# A nanobody against a bulb-type lectin domain

The target, a bulb-type lectin domain-containing protein from Actinomycetes: MFKVHRSMAVAVAAVTLALGGMTAGGAQAAMVAQTEQSATVIQAAPEAQLRGDLILHAEDPANILEQNEAWVSPNGRASLIMQGDGNLVLYCDGEPVWQARDVWPNGYVAVFQSDGNFVVYDIDGNPIWASNTAGQGAYLAVQNDCNVVIYDRNGVPIWHTNTAS

The starting binder, a 119-residue nanobody: QVQLVESGGGLVQAGGSLRLSCAASGSISNVLIQGWYRQAPGKQRELVAAIFMHGSTNYADSVKGRFTISRDNAKNTVYLQMNSLKPGDTAVYYCNLKQLEGGRLDNYWGQGTQVTVSS

Here is the predicted structure of the unmutated complex.
Amino acid sequence: MFKVHRSMAVAVAAVTLALGGMTAGGAQAAMVAQTEQSATVIQAAPEAQLRGDLILHAEDPANILEQNEAWVSPNGRASLIMQGDGNLVLYCDGEPVWQARDVWPNGYVAVFQSDGNFVVYDIDGNPIWASNTAGQGAYLAVQNDCNVVIYDRNGVPIWHTNTAS
Amino acid sequence: QVQLVESGGGLVQAGGSLRLSCAASGSISNVLIQGWYRQAPGKQRELVAAIFMHGSTNYADSVKGRFTISRDNAKNTVYLQMNSLKPGDTAVYYCNLKQLEGGRLDNYWGQGTQVTVSS
């Protein structure tokens, strides 16, 4: 079950994330070790007929990823994970396709904030990475095409991982 | 706007236990991290333990297995259970609360409570 926004009528349940533990990707080494201890997916279960993306609105106070938590697109292809090794990594179909530059190994929590910025903080609360979308970002989408995009209030993309496939 | 009040410090023999409490009051919202720091004479303040909004915890290596941070949201109170205390744990312990207000992470600190561990 992925994280439920207050505007969504979807029940939230913990879901065991089954990771492809035999991949040779460097960023996935920590994920392989974690397949013996299930990662908790913090979001509502997507309905099988859902065609939209996972949408996080800036005004929702629950837009937080702590270590070993994931935001997952409704079709299951995209997983944005705050990893236990301190890296923020996007996986597409189980393959690492993007990471937040210079976060590893110090990332502890990622927040899509009410000011529209997407920020990773270290354990002491220092910002160590940001999308730099403060004042403009309206919603963050974890998309079924494996892109992660921040849009302004007019639906114009203003930041993305550039990982659509 | 947020006040933190620590209690539970004192003098204890090595091997003993103490439980610190930190009660928070005021305009509490969007609390990202709560924790305990300590500062011994002549040393820099160091993180001891932290607890995050969803309940994840982190500990300084020097206290792992001996100290436990916990939280009672109904009482707006964070605790530090300190077991197997050593003279090296002697310090002033400070409660800390970090909350996100718009795009700014605001830090709030308690006044500190002395913990003294005698041989």
């Amino acid at each position: 079950m992925f994280k439920v926004h207050r505007s969504m009528a979807v029940a939230v349940a913990a879901v065991t994330l089954a990771l492809g533990g035999m991949t040779a990707g460097g960023a996935q080494a920590a994920m392989v070790a974690q397949t013996e201890q299930s990662a908790t997916v913090i979001q509502a279960a997507p309905e099988a007929q859902l065609r939209g993306d996972l949408i996080l609105h800036a005004e929702d106070p629950a837009n937080i990823l702590e270590q070993n938590e994931a935001w997952v697109s409704p079709n299951g292809r995209a997983s944005l994970i705050m990893q236990g090794d301190g890296n923020l990594v996007l996986y597409c179909d189980g393959e690492p396709v993007w990471q937040a530059r210079d976060v590893w190994p110090n990332g502890y929590v990622a927040v899509f904030q009410s000011d529209g910025n997407f920020v990773v903080y270290d354990i002491d609360g220092n910002p160590i990475w940001a999308s730099n979308t403060a004042g403009q970002g309206a919603y963050l989408a974890v998309q079924n095409d494996c892109n992660v995009v921040i849009y302004d209030r007019n639906g114009v993309p203003i930041w993305h991982t550039n990982t659509a496939s | 706007q947020v006040q933190l009040v620590e209690s539970g410090g004192g003098l204890v023999q090595a091997g003993g236990s103490l439980r610190l409490s930190c009660a928070a009051s005021g305009s509490i919202s969007n609390v990202l991290i709560q924790g305990w720091y300590r500062q011994a004479p002549g040393k820099q303040r160091e993180l001891v333990a932290a607890i995050f909004m969803h309940g994840s915890t982190n500990y300084a290596d020097s206290v792992k297995g001996r100290f436990t941070i916990s939280r009672d949201n109904a009482k707006n109170t964070v605790y530090l259970q300190m077991n197997s205390l050593k003279p090296g744990d002697t310090a002033v312990y400070y409660c800390n609360l970090k909350q996100l207000e718009g795009g700014r992470l605001d830090n709030y600190w308690g006044q500190g409570t002395q913990v003294t561990v005698s041989s």

The site includes the target's strand residues Ile64, Glu66, Glu69, Tyr108, Val109, Val111, Gln113 and Tyr121, and a loop carrying Ile123, Asp124 and Gly125. Numbering is sequential along each chain and follows no antibody scheme.

All structures and binding effects here are inferred by computation, and none is observed experimentally. Each mutant is made from, and compared with, the incumbent, the best design up to that point.

## CDR2 at the target's Glu66

Q: How does p.Met53Gly alter the way the binder recognises the target?

A: Predicted recognition worsens greatly. The binder's Met53 rests against target Ile64 and hydrogen-bonds through its backbone to Glu66, whereas the mutant has no reliable pose. Glycine may leave CDR2 too flexible.

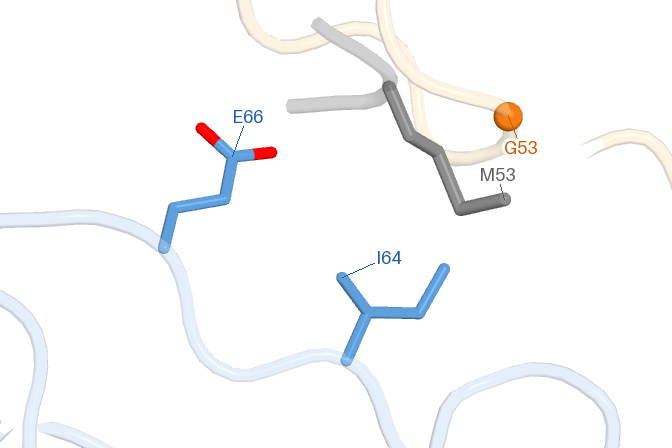
p.Met53Gly near target Ile64 and Glu66, with the old side chain gray, the new one orange and target residues blue. The close-ups each come from a single predicted structure, whose polar contacts are dashed; the discussion ignores those that don't recur across predictions.

Q: True or false: compared with the incumbent, p.Met53Leu changes binding very little.

A: True, as modelled. Leucine keeps the backbone bond to target Glu66 but not the Ile64 contact, so that contact seems dispensable. The starting design remains the incumbent.

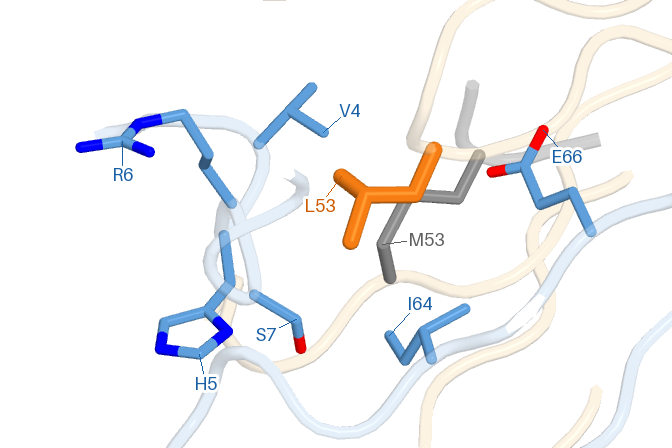
p.Met53Leu with target residues including Ile64 and Glu66.

Q: How would binding shift if the binder took on p.Ser56Leu?

A: It is predicted to weaken sharply. The binder's Ser56 hydrogen-bonds to target Glu66 through both backbone and side chain. Leucine lacks the hydroxyl and adds bulk beside a charged group, which may be why no dependable pose emerges.

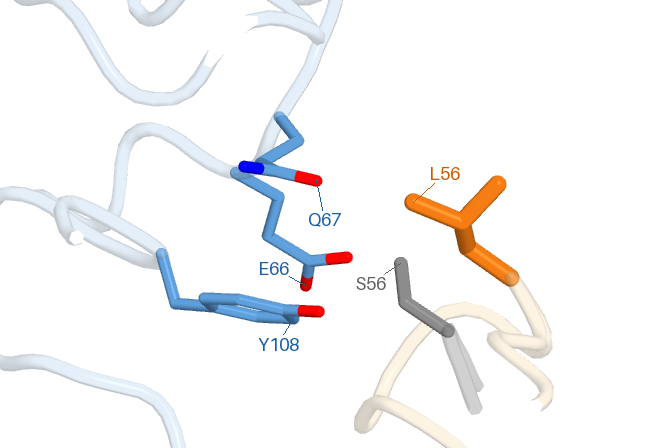
p.Ser56Leu beside target Glu66, Gln67 and Tyr108.

## CDR1, CDR2 and the target's strands

Q: Briefly: p.Leu32Phe with p.Gly103Asn, and binding?

A: The pair severely impairs predicted binding. The binder's Leu32, in CDR1, nestles against target Ile64, Val109, Val111 and Tyr121, while Gly103, in CDR3, grazes Gln113 and Asp115. The mutant cannot be placed with confidence. Either larger residue might crowd the interface.

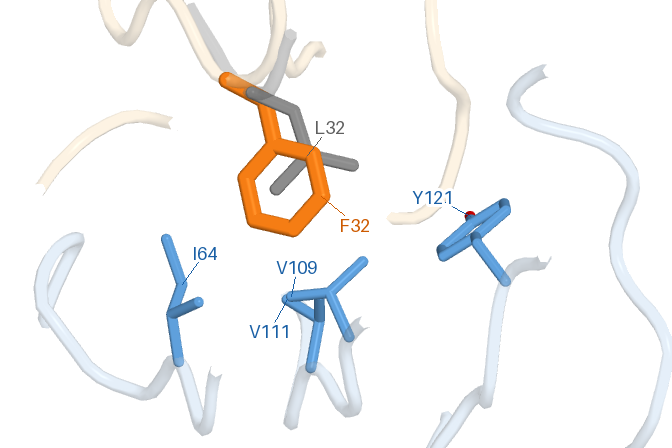
p.Leu32Phe, laid onto the earlier pose, among target Ile64, Val109, Val111 and Tyr121.

Q: Could you say whether p.His54Ser is a favourable change for binding?

A: No, it is computed to be highly unfavourable. The binder's His54 lies against target Ile64, Glu66 and Glu69, hydrogen-bonding to Glu69 and, through its backbone, to Glu66. The mutant's pose is uncertain; serine is probably too short to span these residues.

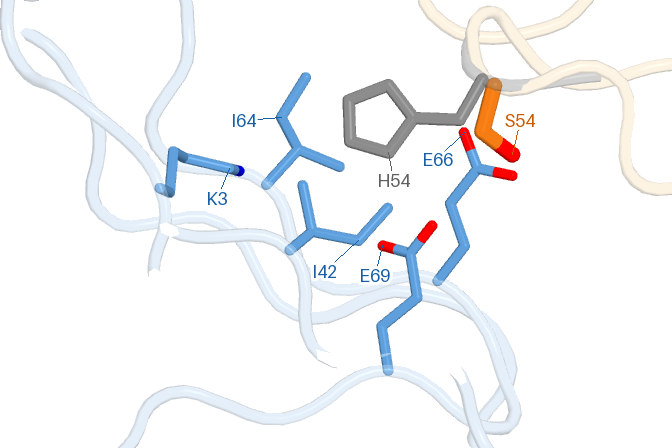
p.His54Ser, laid onto the earlier pose, near target Ile64, Glu66 and Glu69.

Q: Had the binder carried p.His54Arg and p.Asn58Lys, would it hold the target more firmly?

A: Yes, more firmly by prediction, and this mutant becomes the incumbent. Arg54 retains histidine's packing and backbone bond, forms a salt bridge with target Glu69 and adds a hydrogen bond to the Ile64 backbone. Lys58, also in CDR2, stays against target Tyr108, trading asparagine's Ile123 contact for a hydrogen bond to Gln67. Long, positive side chains plausibly suit this acidic region, though neither replacement can be credited alone.

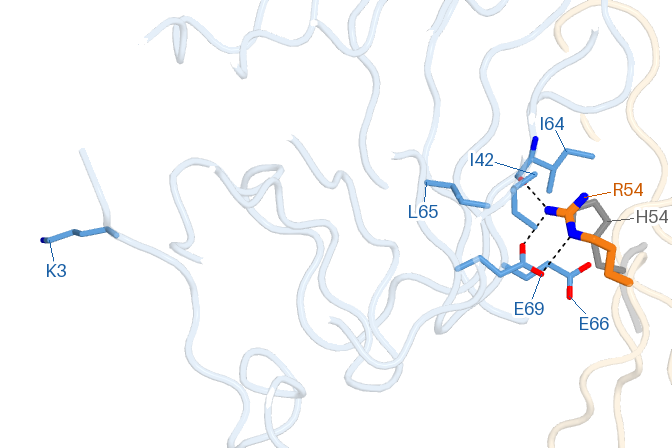
p.His54Arg with target residues including Ile64, Leu65, Glu66 and Glu69.

Q: How does p.Met53Leu alter recognition in this new incumbent?

A: Modelled recognition improves, and Leu53 is carried forward. It again keeps the backbone bond to target Glu66 and gives up Ile64. The binder's Arg54 also stops packing against Ile64, while its Ile33 gains target Val109. The replacement was neutral earlier, so its value apparently depends on the surrounding residues, perhaps through a small shift in seating.

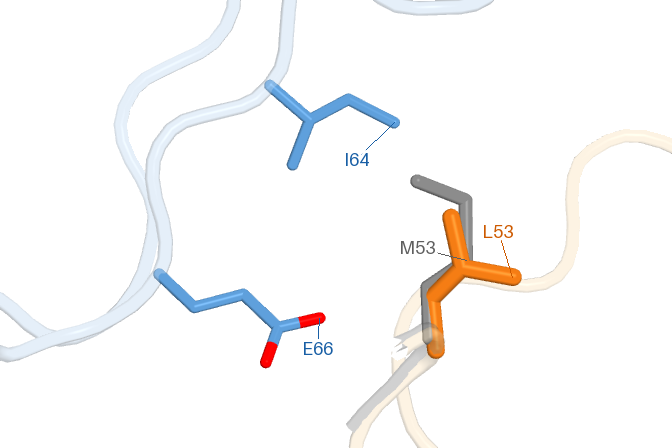
p.Met53Leu beside target Ile64 and Glu66.

Q: True or false: p.Phe52Met changes binding very little.

A: False; predicted binding deteriorates. The binder's Phe52 covers target Glu66, Tyr108, Val109 and Ile123, and methionine misses Ile123. Nearby contacts rearrange: binder Ile33 moves from target Val109 to Tyr108, and Arg54 gains a salt bridge with Glu66 but loses packing on Glu69. A broad ring seems to fill this surface better than a flexible chain.

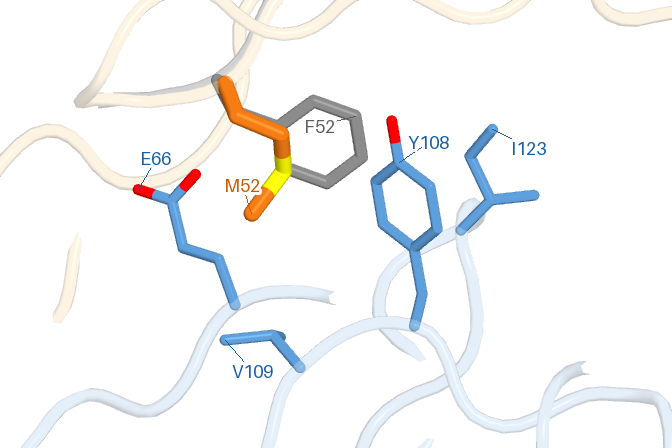
p.Phe52Met among target Glu66, Tyr108, Val109 and Ile123.

Q: How would binding shift with p.Leu53Ser and p.Lys58Asn?

A: The prediction is that it would weaken. Ser53 preserves the backbone bond to target Glu66, while Asn58 regains Ile123 and loses the Gln67 hydrogen bond. The binder's Leu32 gains hydrophobic contacts, but Ile33 leaves target Val109 and Arg54 no longer packs against Glu66. Either replacement could be responsible.

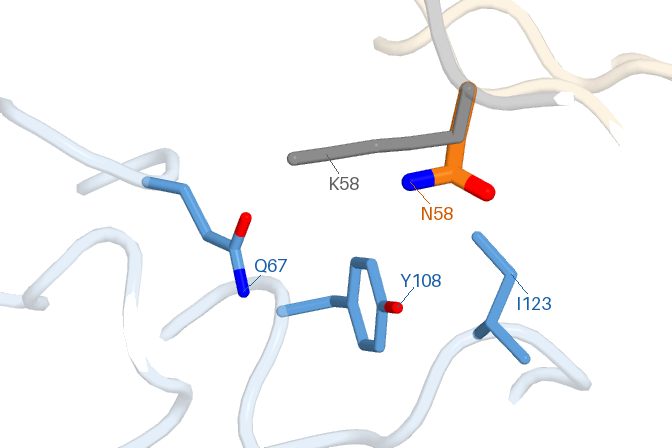
p.Lys58Asn near target Gln67, Tyr108 and Ile123.

## CDR3 and the edges of the site

Q: Briefly: p.Gly103Leu with p.Arg104Tyr, and binding?

A: Together they greatly impair computed binding. In the incumbent, Gly103 makes a backbone hydrogen bond to target Gln113; leucine instead lies against Asp115, a poor partner for a greasy side chain. Arg104 only brushes target Tyr121, and Tyr104 finds no lasting contact. The binder's Ile33 and Phe52 both lose target Val109, suggesting a disturbance beyond CDR3.

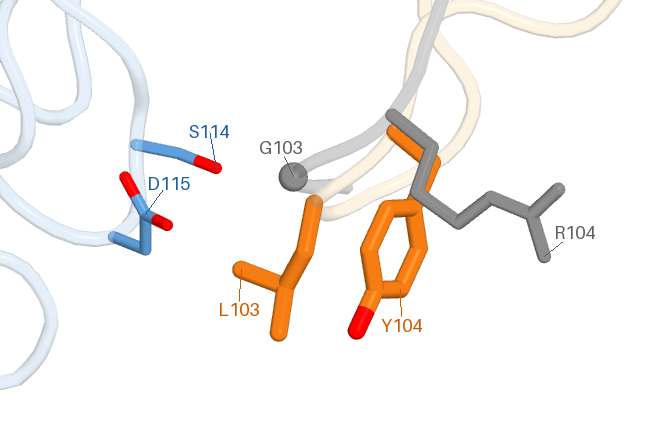
p.Gly103Leu and p.Arg104Tyr near target Ser114 and Asp115, with the old binder laid onto the new pose.

Q: Is p.Ser56Arg with p.Gly102Arg a favourable change?

A: No, the modelling finds it unfavourable. Arg56 forfeits serine's hydrogen bond to target Glu66 and merely skims Glu66, Gln67 and Asn68. In CDR3, Gly102 hardly reaches the target, whereas Arg102 bonds to the Ser114 backbone and lies against Asp115. The loss at 56 may outweigh that gain, which would fit the Leu56 result.

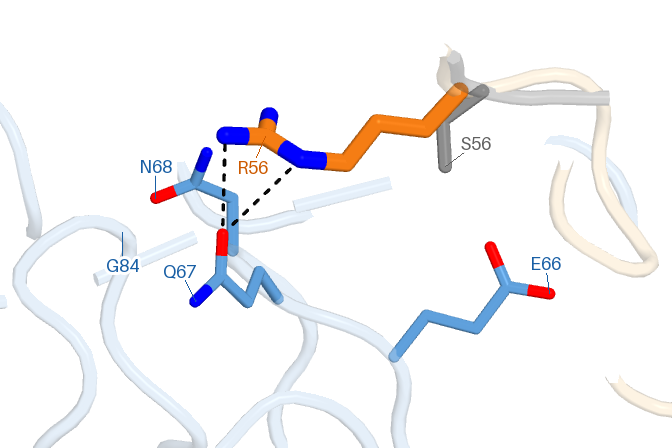
p.Ser56Arg near target Glu66, Gln67, Asn68 and Gly84.

Q: Had the binder carried p.Asn107Pro, would it hold on more firmly?

A: Yes, a firmer hold is expected, and this mutant is the new incumbent. Asn107 only grazes target Asp124 and proline makes no persistent contact, so contacts do not explain the gain. Proline might stiffen CDR3 in a useful shape.

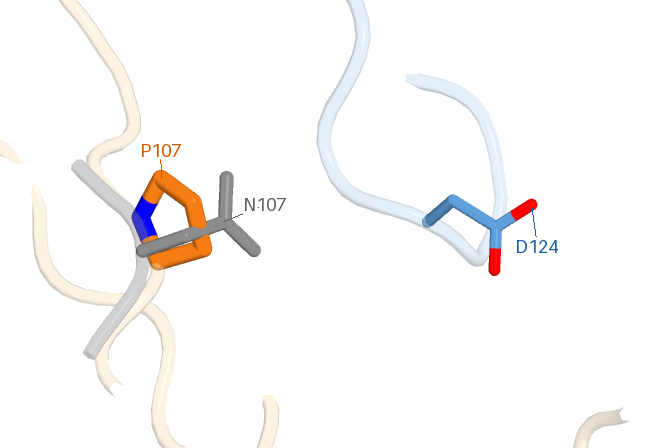
p.Asn107Pro near target Asp124.

Q: How does p.Lys98Ile alter recognition?

A: Predicted recognition worsens drastically, leaving no trustworthy pose. The binder's Lys98 lies against target Asp124 and Gly125. Isoleucine is shorter, branched and uncharged, and probably suits this acidic loop poorly.

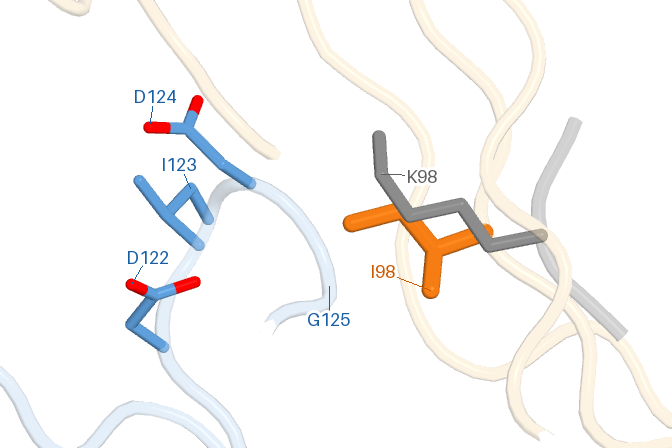
p.Lys98Ile beside target Asp122, Ile123, Asp124 and Gly125.

Q: True or false: p.Leu105Trp changes binding very little.

A: False; modelled binding deteriorates greatly. Tryptophan touches target Tyr121 and Gly125, just as leucine does. Elsewhere, binder Leu32 gains target Val111 and Leu53 gains Ile64, but Ile33 loses Val109 and Gly103 loses its bond to Gln113. The large ring may push the binder out of register.

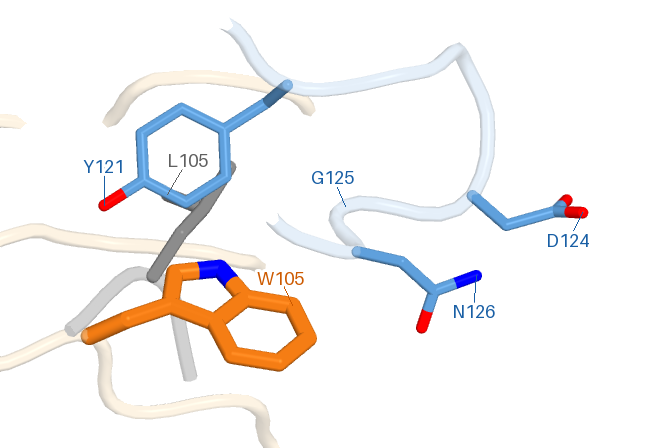
p.Leu105Trp near target Tyr121, Asp124, Gly125 and Asn126.

## CDR2 near the target's Gln67 and Glu69

Q: How would binding shift with p.Lys58Asn and p.Arg104Asp?

A: It would likely weaken, according to the prediction. Asn58 again swaps the bond to target Gln67 for contact with Ile123, and Asp104 loses arginine's faint touch on Tyr121. The binder's Arg54 regains packing on target Ile64, while Ile33 loses Val109. Both reversions to Asn58 fare worse, which hints that lysine matters, although each has a companion replacement.

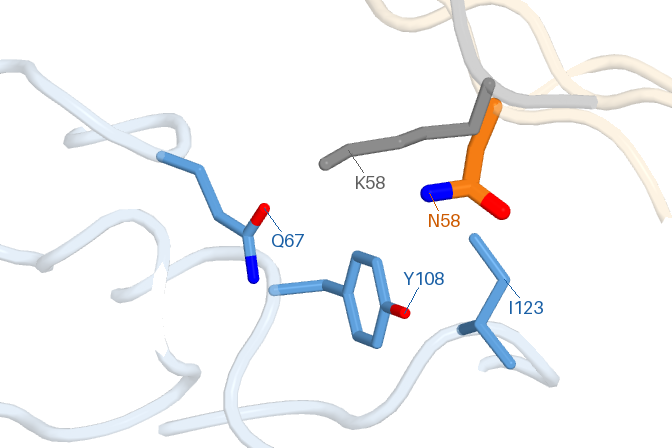
p.Lys58Asn beside target Gln67, Tyr108 and Ile123.

Q: Briefly: p.Arg54Val and binding?

A: It heavily impairs predicted binding, and no convincing pose remains. Valine can supply neither arginine's salt bridge to target Glu69 nor its hydrogen bond to the Ile64 backbone. Together with the serine result, this suggests position 54 needs both reach and a hydrogen-bond donor.

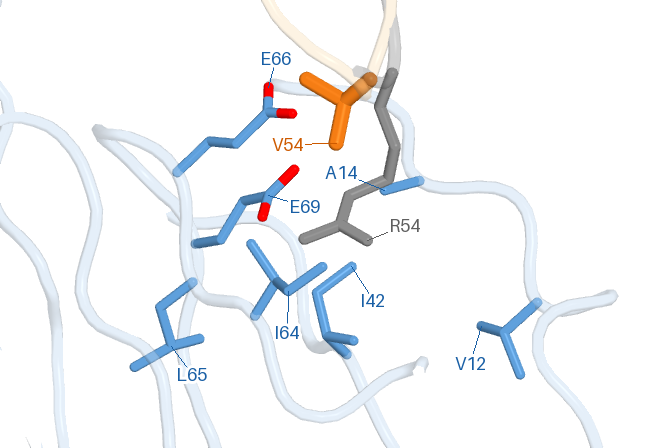
p.Arg54Val, laid onto the earlier pose, with target residues including Ile64, Glu66 and Glu69.

## The whole interface

The best design carries p.Met53Leu, p.His54Arg, p.Asn58Lys and p.Asn107Pro. It has a confidently modelled interface and is predicted to bind far better than the starting nanobody.

Its sequence: QVQLVESGGGLVQAGGSLRLSCAASGSISNVLIQGWYRQAPGKQRELVAAIFLRGSTKYADSVKGRFTISRDNAKNTVYLQMNSLKPGDTAVYYCNLKQLEGGRLDPYWGQGTQVTVSS

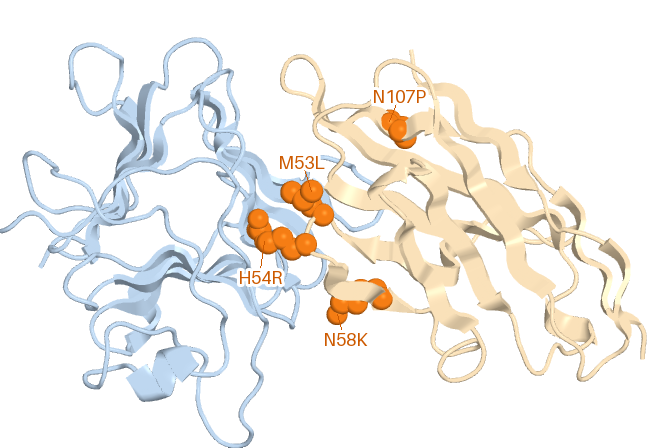
The final complex, with the target pale blue, the binder pale orange and side chains that differ from the start as orange spheres.

The predictions favor a CDR2 matched to the target's acidic strand residues: a long donor such as Arg54 reaching Glu69, small polar Ser56 bonding to Glu66, and probably Lys58 reaching Gln67. Leucine at binder position 53 does best alongside Arg54 and Lys58.

On the target's hydrophobic surface, they favor aromatic Phe52 across Tyr108, Val109 and Ile123, with Leu32 against Ile64. Contact between binder Ile33 and target Val109 disappears in several poorer mutants, though it may only mark good seating. In the framework, the untested Tyr37 and Leu47 meet target Asp124 and Ile123.

In CDR3, they favor Lys98 beside target Asp124, medium-sized Leu105 against Tyr121, Pro107 despite its lack of steady contact and, more tentatively, Gly103 bonding to Gln113. They disfavor glycine at binder position 53, short side chains at 54, bulk at 56 or 105, and a hydrophobic substitute for Lys98.